Substitutions in an antibody Fv against an HPt domain

The target is an HPt (histidine-containing phosphotransfer) domain-containing protein from an unclassified Mucilaginibacter.

Target sequence: MNANKPYDLTTIYAISDNNPEFLEKLLLVFTDAVSADIISLKAAANDNNWPEVGQLAHKIKPSLSHFGITSLTDVIRGLEHNSGTDSAYLKAMVNQLDNVMGNVLMGLKEEFPAVFK

Starting heavy (HC) and light (LC) variable domains, each numbered sequentially: VH: EVQLQESGPSLVKPSQTLSLTCSVTGDSIEDGLWSWIRKFPGNKLEYMGYILDEYFIDYHPSLKSRISITRDTSKNQYYLQLNSVTTEDTATYYCASRMGRVWGAGTTVTVSS VL: DIVLTQSPATLSVTPGDSVSLSCRASQSVSNNLHWYQQKSHESPRLLIKYANQQMSGIPSRFSGSGSGTDFTLSINSVETEDFGMYFCQQLRSSPFTFGGGTKLEIK

Predicted complex (target, then binder):
């Protein structure tokens, strides 16, 4: 689990200042809000609405950094700044985003079962 | 090393919107949690809210209907808007890193006709 | 909202005296309690985090103790630069409320 986690909560623990109620809020808001925006991002990509994909990627990017999801750093930047990039390549990046975030959400639920009942 | 400086009007009329800017130097606002706190006449401090990013914004429940905290990472600034002010909003307004780890110099705002 | 009650409201002392300032919470905040100093014409300064952890650069005469609902800031041998307002803040639960303050003044 710890050695292979797709996230790193060092920043989140520092931000929450070891306050368990604040940590719970950060975890719940992240999983709920980011999941909703990934759904919207996938829908925009299916419609070839790359400006909207870029806006949603820009919105999501800070939370990926805060949760230490470093495997997505290049993916989220590429989706944010997508002008001139082949659409098939961008759709592959969207799939990678979706797959990694699925693993992140599963890992968080496993680590914090009391938070995600 | 982190420094915060408030700017904005010193006088606002009742029913108007109070708008303040916090300029941050010595650190990137992308990497922290940024708050607004005010001090009323009589030395009472009130936490107003914070912003971490677009998903993580918190407001004091008594202010929730009229407060907005936003940021502009390209300018390294974050902002307070307080709608429909009354004379009871007369205070010194501080921006602060986290919940008060480092404070700005403060700016006194008077709400008066 | 968690209410923090600071006492006394005013504490008049002579430099060299040792003093204790009280902060009591309406419900447990565990150790999520910070102490601030605000001197005249200055911004607040964080002295003590998490009830008893002194911030870097704060004189050793300042110390904090307590947990749960009862907290104390102690100043051992007050110096003339210490006069001003002292506030506690809880960070257990939003809204992150402050106490009403204690004014430390020269007798």

Nothing here is measured; every structure and every effect on binding is predicted.

Candidate 1. Q: Explain what HC F56W with LC S93F does to predicted binding.

A: It greatly impairs it. HC Phe56, in CDR-H2, rests against target Leu26, Val29, Phe30 and Phe67, whereas LC Ser93 has no lasting contact. The variant has no reliable pose. Tryptophan may be too bulky for this hydrophobic patch, though either substitution could be responsible. The starting design remains the running best.

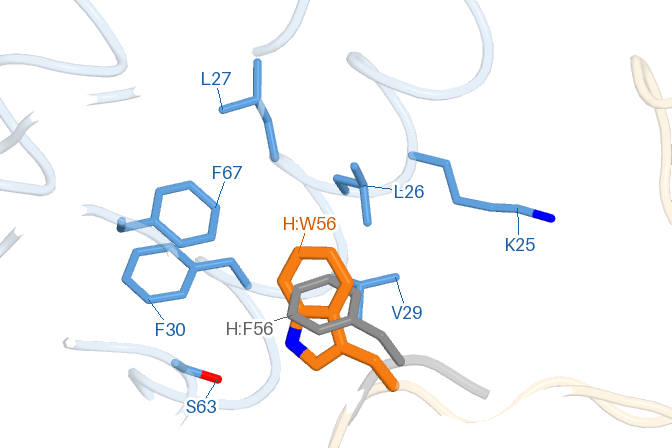
HC F56W near target Leu26, Val29, Phe30 and Phe67, with the old side chain gray, the new one orange and target residues blue. Only one of the repeated predictions is pictured each time, with dashes for its possible hydrogen bonds; some don't hold up in repeat predictions, and the text doesn't count them.

Candidate 2. Q: What do HC L52I and Y55K do to the modelled strength of the complex?

A: They weaken it and are dropped. HC Leu52 touches target Ile15 and His66. HC Tyr55 lies against target Ala33, Val34, Asp37, Lys59, Ile60 and Ser63, hydrogen bonding to Asp37. The new pose is uncertain, but lysine lacks the ring's broad surface, and isoleucine's earlier branch may fit less well.

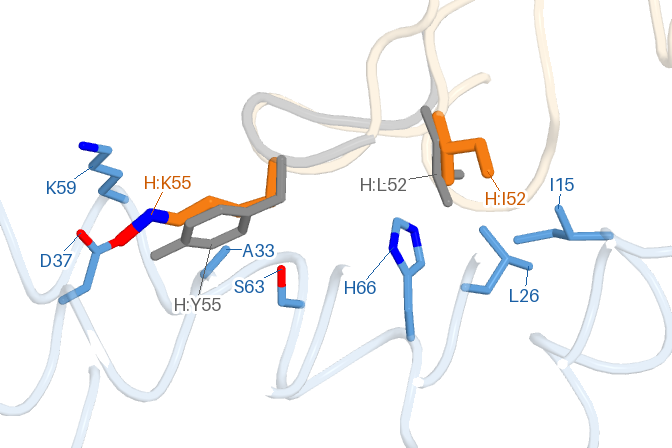
HC L52I and Y55K near target Ile15, Asp37, Lys59 and His66.

Candidate 3. Q: Do HC D53S and LC R92Y make this Fv a weaker predicted binder?

A: Yes, weaker, so neither is kept. HC Asp53 sits against target Pro62 and hydrogen bonds to Ser63 and His66, while LC Arg92 forms a salt bridge with target Glu21. No dependable pose emerges. Serine may be too short to preserve those hydrogen bonds, and tyrosine cannot supply the charge.

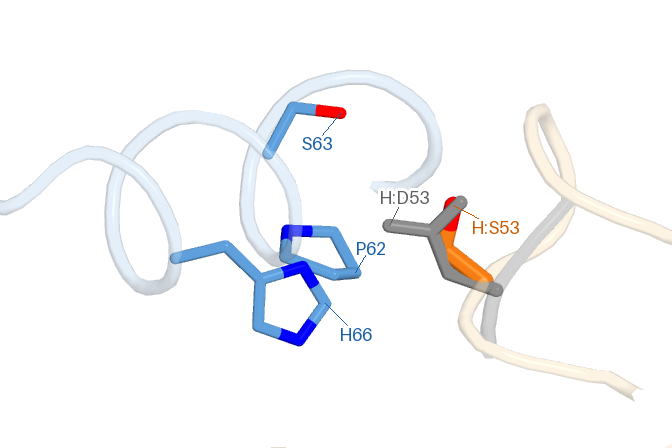
HC D53S beside target Pro62, Ser63 and His66.

Candidate 4. Q: Do HC E54D and D58A bring about stronger predicted binding than that of the running best?

A: No, binding weakens, and the pair is discarded. HC Glu54 rests on target Lys59, and HC Asp58 pairs with target Lys25. Shortening one acid and removing the other may loosen CDR-H2 from these lysines, although the variant's placement is too uncertain to tell.

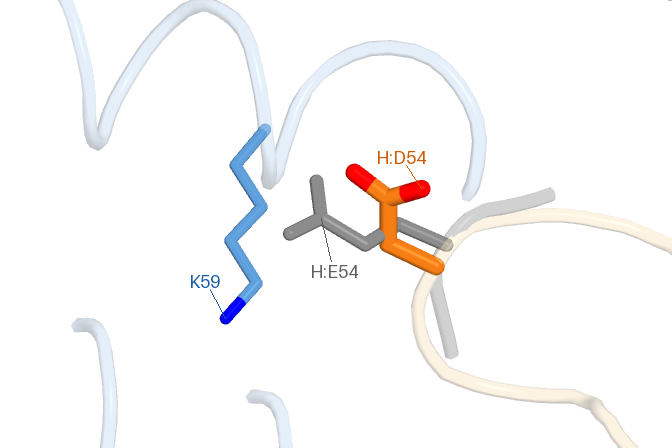
HC E54D beside target Lys59.

Candidate 5. Q: Compare the HC G32N and Y55R variant with the running best: which is expected to bind more tightly?

A: The running best, which stays. HC Gly32 has no regular target contact, but asparagine could alter the shape of CDR-H1. Arginine might pair with target Asp37, yet would put positive charge near target Lys59 in place of the tyrosine ring. No trustworthy pose tests either idea.

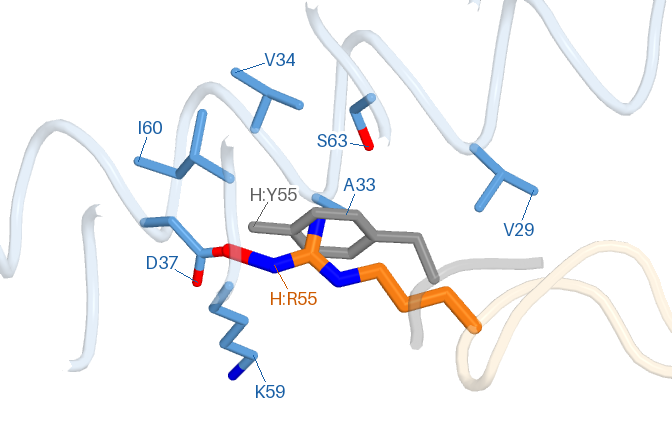
HC Y55R near target Ala33, Asp37 and Lys59.

Candidate 6. Q: Explain what HC E30S with E54D does to computed binding.

A: It impairs it severely and is rejected. HC Glu30 hydrogen bonds to target His66 through its backbone, which serine also has. Aspartate at HC 54 again shortens the reach toward target Lys59. The variant cannot be placed reliably, and the old contacts do not explain so large a loss.

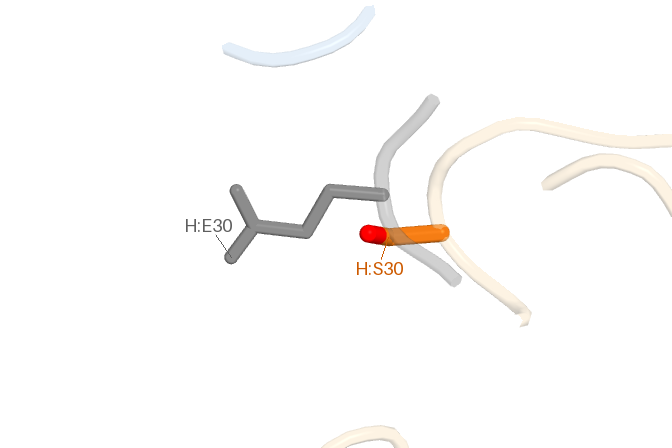
HC E30S, with no target residue close enough to be drawn.

Candidate 7. Q: What do HC Y55G and D58K do to the predicted strength of the complex?

A: They weaken it greatly and are dropped. Glycine removes the ring and the hydroxyl that bonds to target Asp37. Lysine at HC 58 puts a like charge where aspartate paired with target Lys25. Lost packing and repulsion are both plausible causes, but the new pose is unresolved.

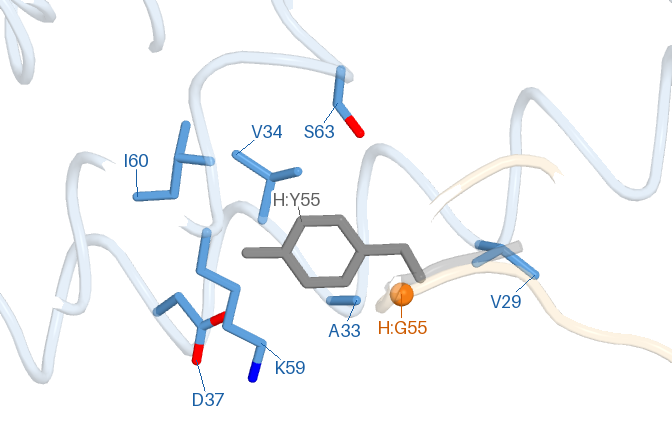
HC Y55G, laid onto the earlier design's pose, near target Ala33, Val34, Asp37 and Lys59.

Candidate 8. Q: Do HC D53F and Y55E make the Fv a weaker binder in the prediction?

A: Yes, much weaker, and neither goes forward. Phenylalanine cannot reproduce the hydrogen bonds from HC Asp53 to target Ser63 and His66. Glutamate at HC 55 trades a ring for a charge that may repel target Asp37. With no settled pose, these remain inferences.

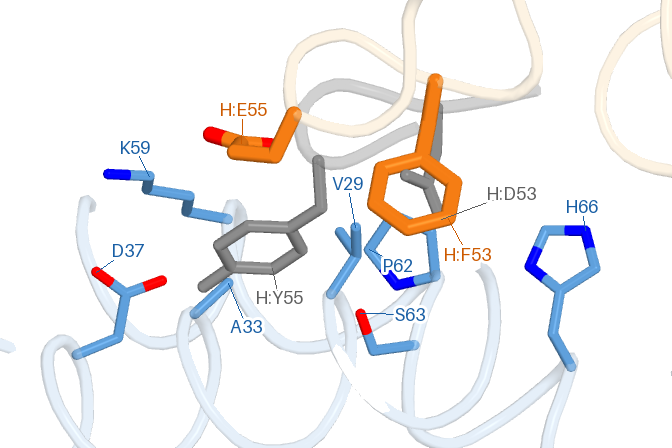
HC D53F and Y55E near target Asp37, Lys59, Ser63 and His66.

Candidate 9. Q: Do HC L33H and Y50R bring about stronger modelled binding than that of the running best?

A: No; binding roughly matches it, so the starting design stays. Both positions touch target Phe22 before and after. HC His33, in CDR-H1, adds packing on target Ile15 and a hydrogen bond to its backbone. HC Phe56 leaves target Phe30 and picks up Phe22 and Lys25. The gains may be offset by the cost of placing polar groups against Phe22.

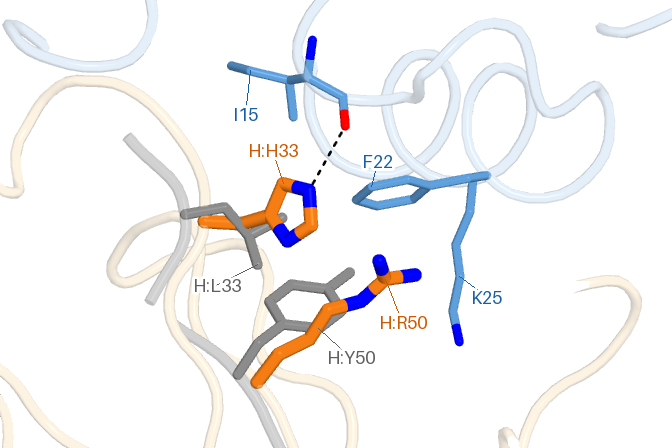
HC L33H and Y50R near target Ile15, Phe22 and Lys25.

Candidate 10. Q: Compare the HC L33F and LC R92F variant with the running best: which has the tighter predicted binding?

A: The variant, which becomes the running best. Where leucine reached only target Phe22, HC Phe33 also meets Ile15 and Leu26. LC Phe92 gives up the salt bridge and merely grazes target Glu21. HC Tyr50 gains a hydrogen bond to target Lys25, while HC Arg98 loses one to the backbone of target Ala14. Fuller hydrophobic packing probably outweighs the losses, though neither substitution is tested alone.

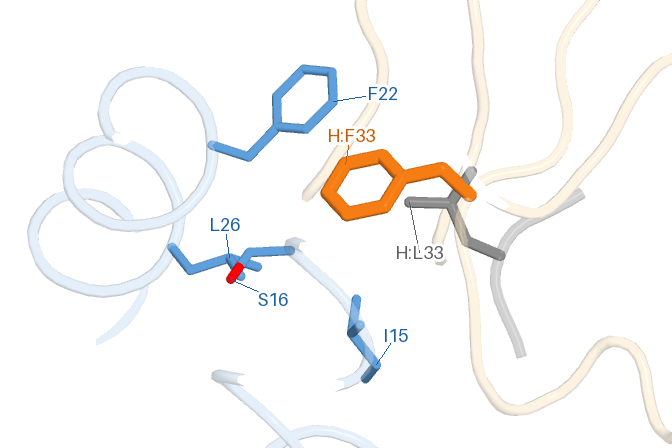
HC L33F near target Ile15, Phe22 and Leu26.

Candidate 11. Q: Explain what HC D31R with LC N32S does to expected binding.

A: It impairs it, so neither is retained. HC Asp31 brushes target Thr11, Ile15 and His66, whereas arginine holds no lasting contact. LC Ser32, like the asparagine it replaces, hydrogen bonds to target Asn19. The bond from HC Tyr50 to target Lys25 disappears. These modest changes leave the cause unclear.

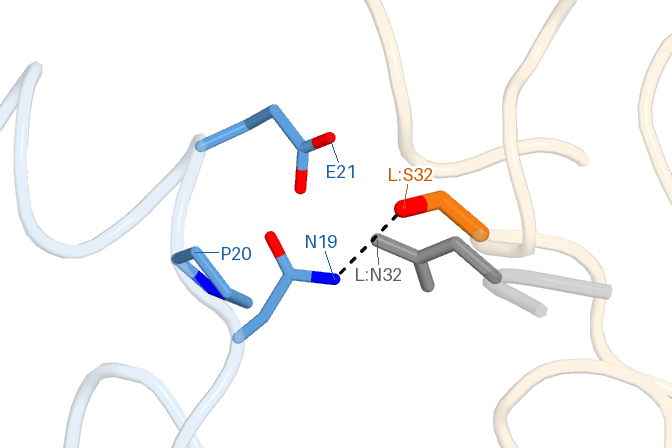
LC N32S beside target Asn19, Pro20 and Glu21.

Candidate 12. Q: What do HC R98I and M99F do to the computed strength of the complex?

A: They strengthen it greatly, and both join the running best. In CDR-H3, HC Arg98 has no stable partner by now, while isoleucine reaches target Phe22. HC Met99 touches only target Asp17, but phenylalanine spreads across Ser16, Asp17, Asn19 and Phe22. The gain comes although HC Tyr50 and Asp58 lose their polar links to target Lys25, suggesting that enclosing Phe22 in nonpolar side chains matters more.

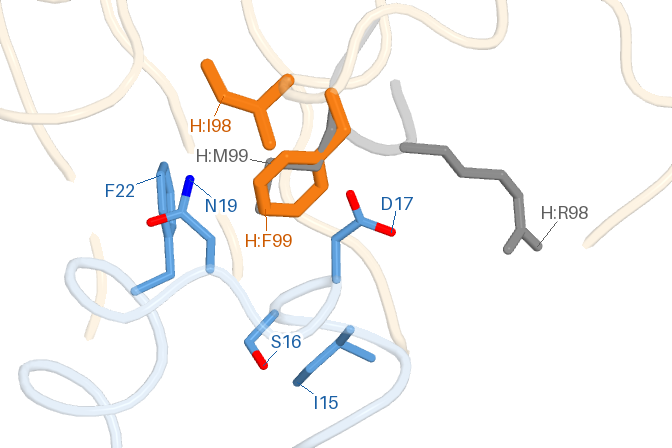
HC R98I and M99F near target Ser16, Asp17, Asn19 and Phe22.

Candidate 13. Q: Do HC D31E and LC F92Y make the Fv a weaker predicted binder?

A: No, binding is essentially unchanged, and the running best stands. HC Glu31 keeps aspartate's faint contacts with target Thr11, Ile15 and His66 and also brushes Ser65. LC Tyr92 sits more firmly on target Glu21 than phenylalanine does. Both positions appear peripheral and tolerant of conservative changes.

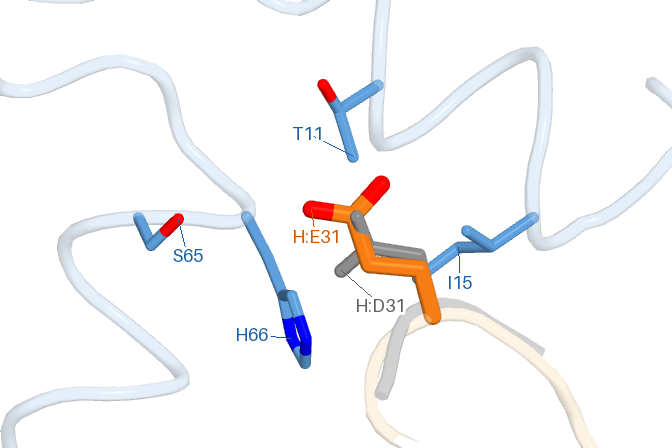
HC D31E near target Thr11, Ile15, Ser65 and His66.

Candidate 14. Q: Do HC F33Y and F99L bring about stronger computed binding than that of the running best?

A: No, binding weakens sharply, and both are discarded. HC Tyr33 keeps target Ile15 and Leu26 but loses Phe22. HC Leu99 retains only target Asp17, on which LC Tyr50 stops packing. The polar links to target Lys25 return, and the LC Ser93 backbone bonds to target Glu21. These apparently cannot make up for the lost packing around Phe22.

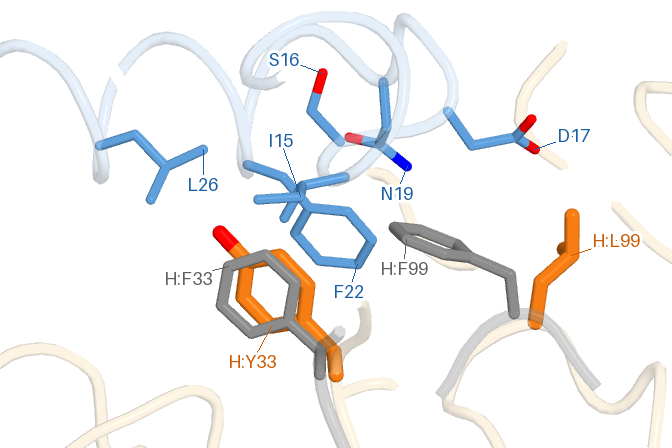
HC F33Y and F99L near target Ile15, Asp17, Phe22 and Leu26.

Candidate 15. Q: Compare the HC Y55E and F99M variant with the running best: which is predicted to bind more tightly?

A: The running best, by far, so it stays. In it, HC Tyr55 covers target Ala33, Val34, Asp37 and Lys59 and bonds to Asp37, while HC Phe99 spans target Ser16, Asp17, Asn19 and Phe22. The variant has no credible pose, perhaps because it removes an aromatic anchor from each of two loops.

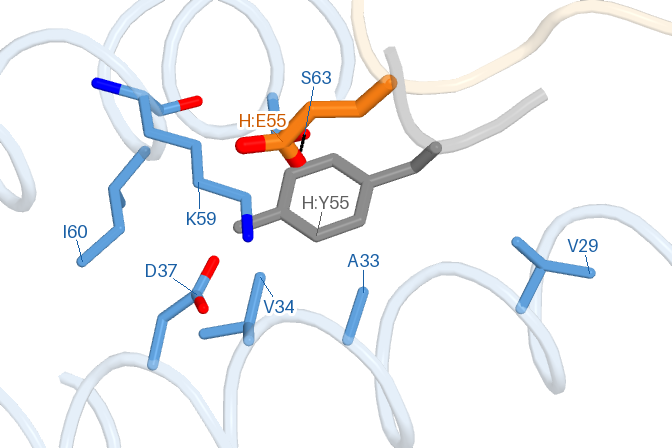
HC Y55E near target Ala33, Val34, Asp37 and Lys59.

Candidate 16. Q: Explain what HC F33Y with I98V does to modelled binding.

A: It impairs it and is set aside. HC Tyr33 this time keeps target Ile15, Phe22 and Leu26, and HC Val98 still touches Phe22. LC Phe96 gains contact with target Glu21, while HC Glu54 leaves target Lys59. The contacts explain little; an added hydroxyl and a smaller side chain may simply suit the hydrophobic cluster less well.

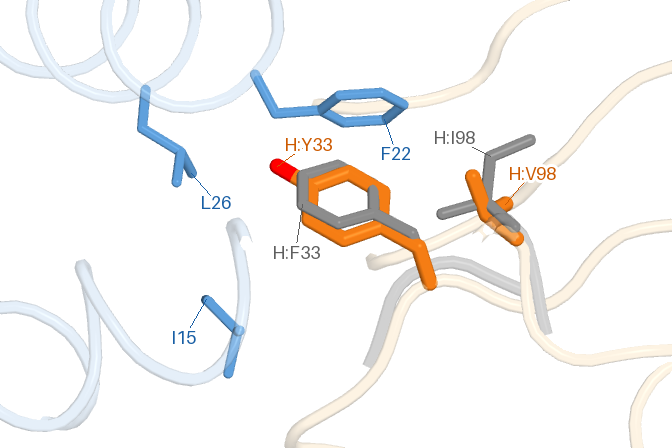
HC F33Y and I98V near target Ile15, Phe22 and Leu26.

Candidate 17. Q: What do HC D53Q and Y55L do to the predicted strength of the complex?

A: They weaken it greatly and are not kept. HC Asp53 now only skims target Pro62, Ser63 and His66, and glutamine makes a hydrogen bond to Ser63. HC Leu55, however, holds only target Ala33, giving up Val34, Lys59 and the bond to Asp37. HC Glu54 also loses target Lys59. Hydrophobicity alone seems a poor replacement for tyrosine's reach and hydroxyl.

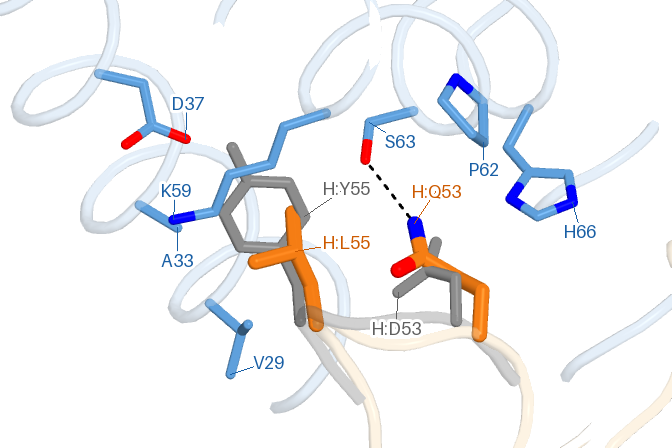
HC D53Q and Y55L near target Ala33, Asp37, Lys59 and Ser63.

The best design overall is candidate 12, carrying HC L33F, R98I and M99F and LC R92F. It has a confidently modelled interface and is predicted to bind far better than the starting design.

Final sequence: VH: EVQLQESGPSLVKPSQTLSLTCSVTGDSIEDGFWSWIRKFPGNKLEYMGYILDEYFIDYHPSLKSRISITRDTSKNQYYLQLNSVTTEDTATYYCASIFGRVWGAGTTVTVSS VL: DIVLTQSPATLSVTPGDSVSLSCRASQSVSNNLHWYQQKSHESPRLLIKYANQQMSGIPSRFSGSGSGTDFTLSINSVETEDFGMYFCQQLFSSPFTFGGGTKLEIK

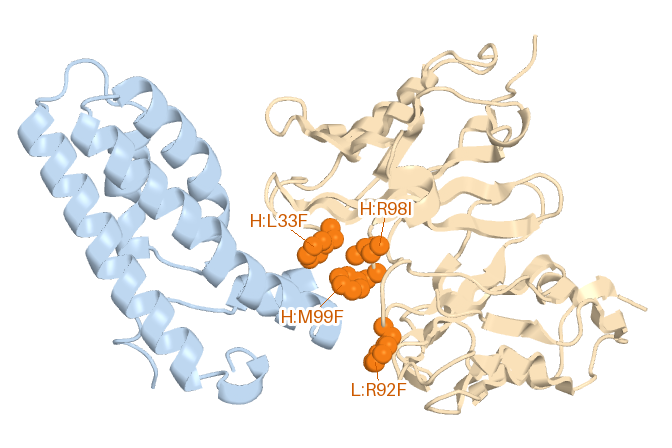
The whole final complex, with the target pale blue, the binder pale orange and side chains that differ from the start as orange spheres.

The predictions favor a nonpolar enclosure for target Phe22 and the nearby Ile15 and Leu26: phenylalanine at HC 33 and 99 and isoleucine at HC 98, supported by HC Tyr50 and LC Phe96. In CDR-H2 they favor keeping HC Tyr55, whose ring packs while its hydroxyl bonds to target Asp37. Around it, HC Phe56 meets target Lys25, Leu26 and Val29, HC Leu52 meets target Ile15 and His66, and HC Glu54 meets target Lys59.

The target's loop residues take polar partners in the final model. Target Asp17 forms salt bridges with HC Arg101 and LC Lys49 and hydrogen bonds with LC Tyr50, while target Asn19 bonds to LC Asn32 and the LC Leu91 backbone. The starting salt bridges to target Glu21 and Lys25 appear dispensable.

The predictions argue against replacing HC Tyr55 or Asp53, enlarging HC Phe56, shortening HC Glu54, adding a hydroxyl at HC 33, or shrinking HC 98 or 99. Every substitution is tested alongside another, so these preferences are inferred from pairs.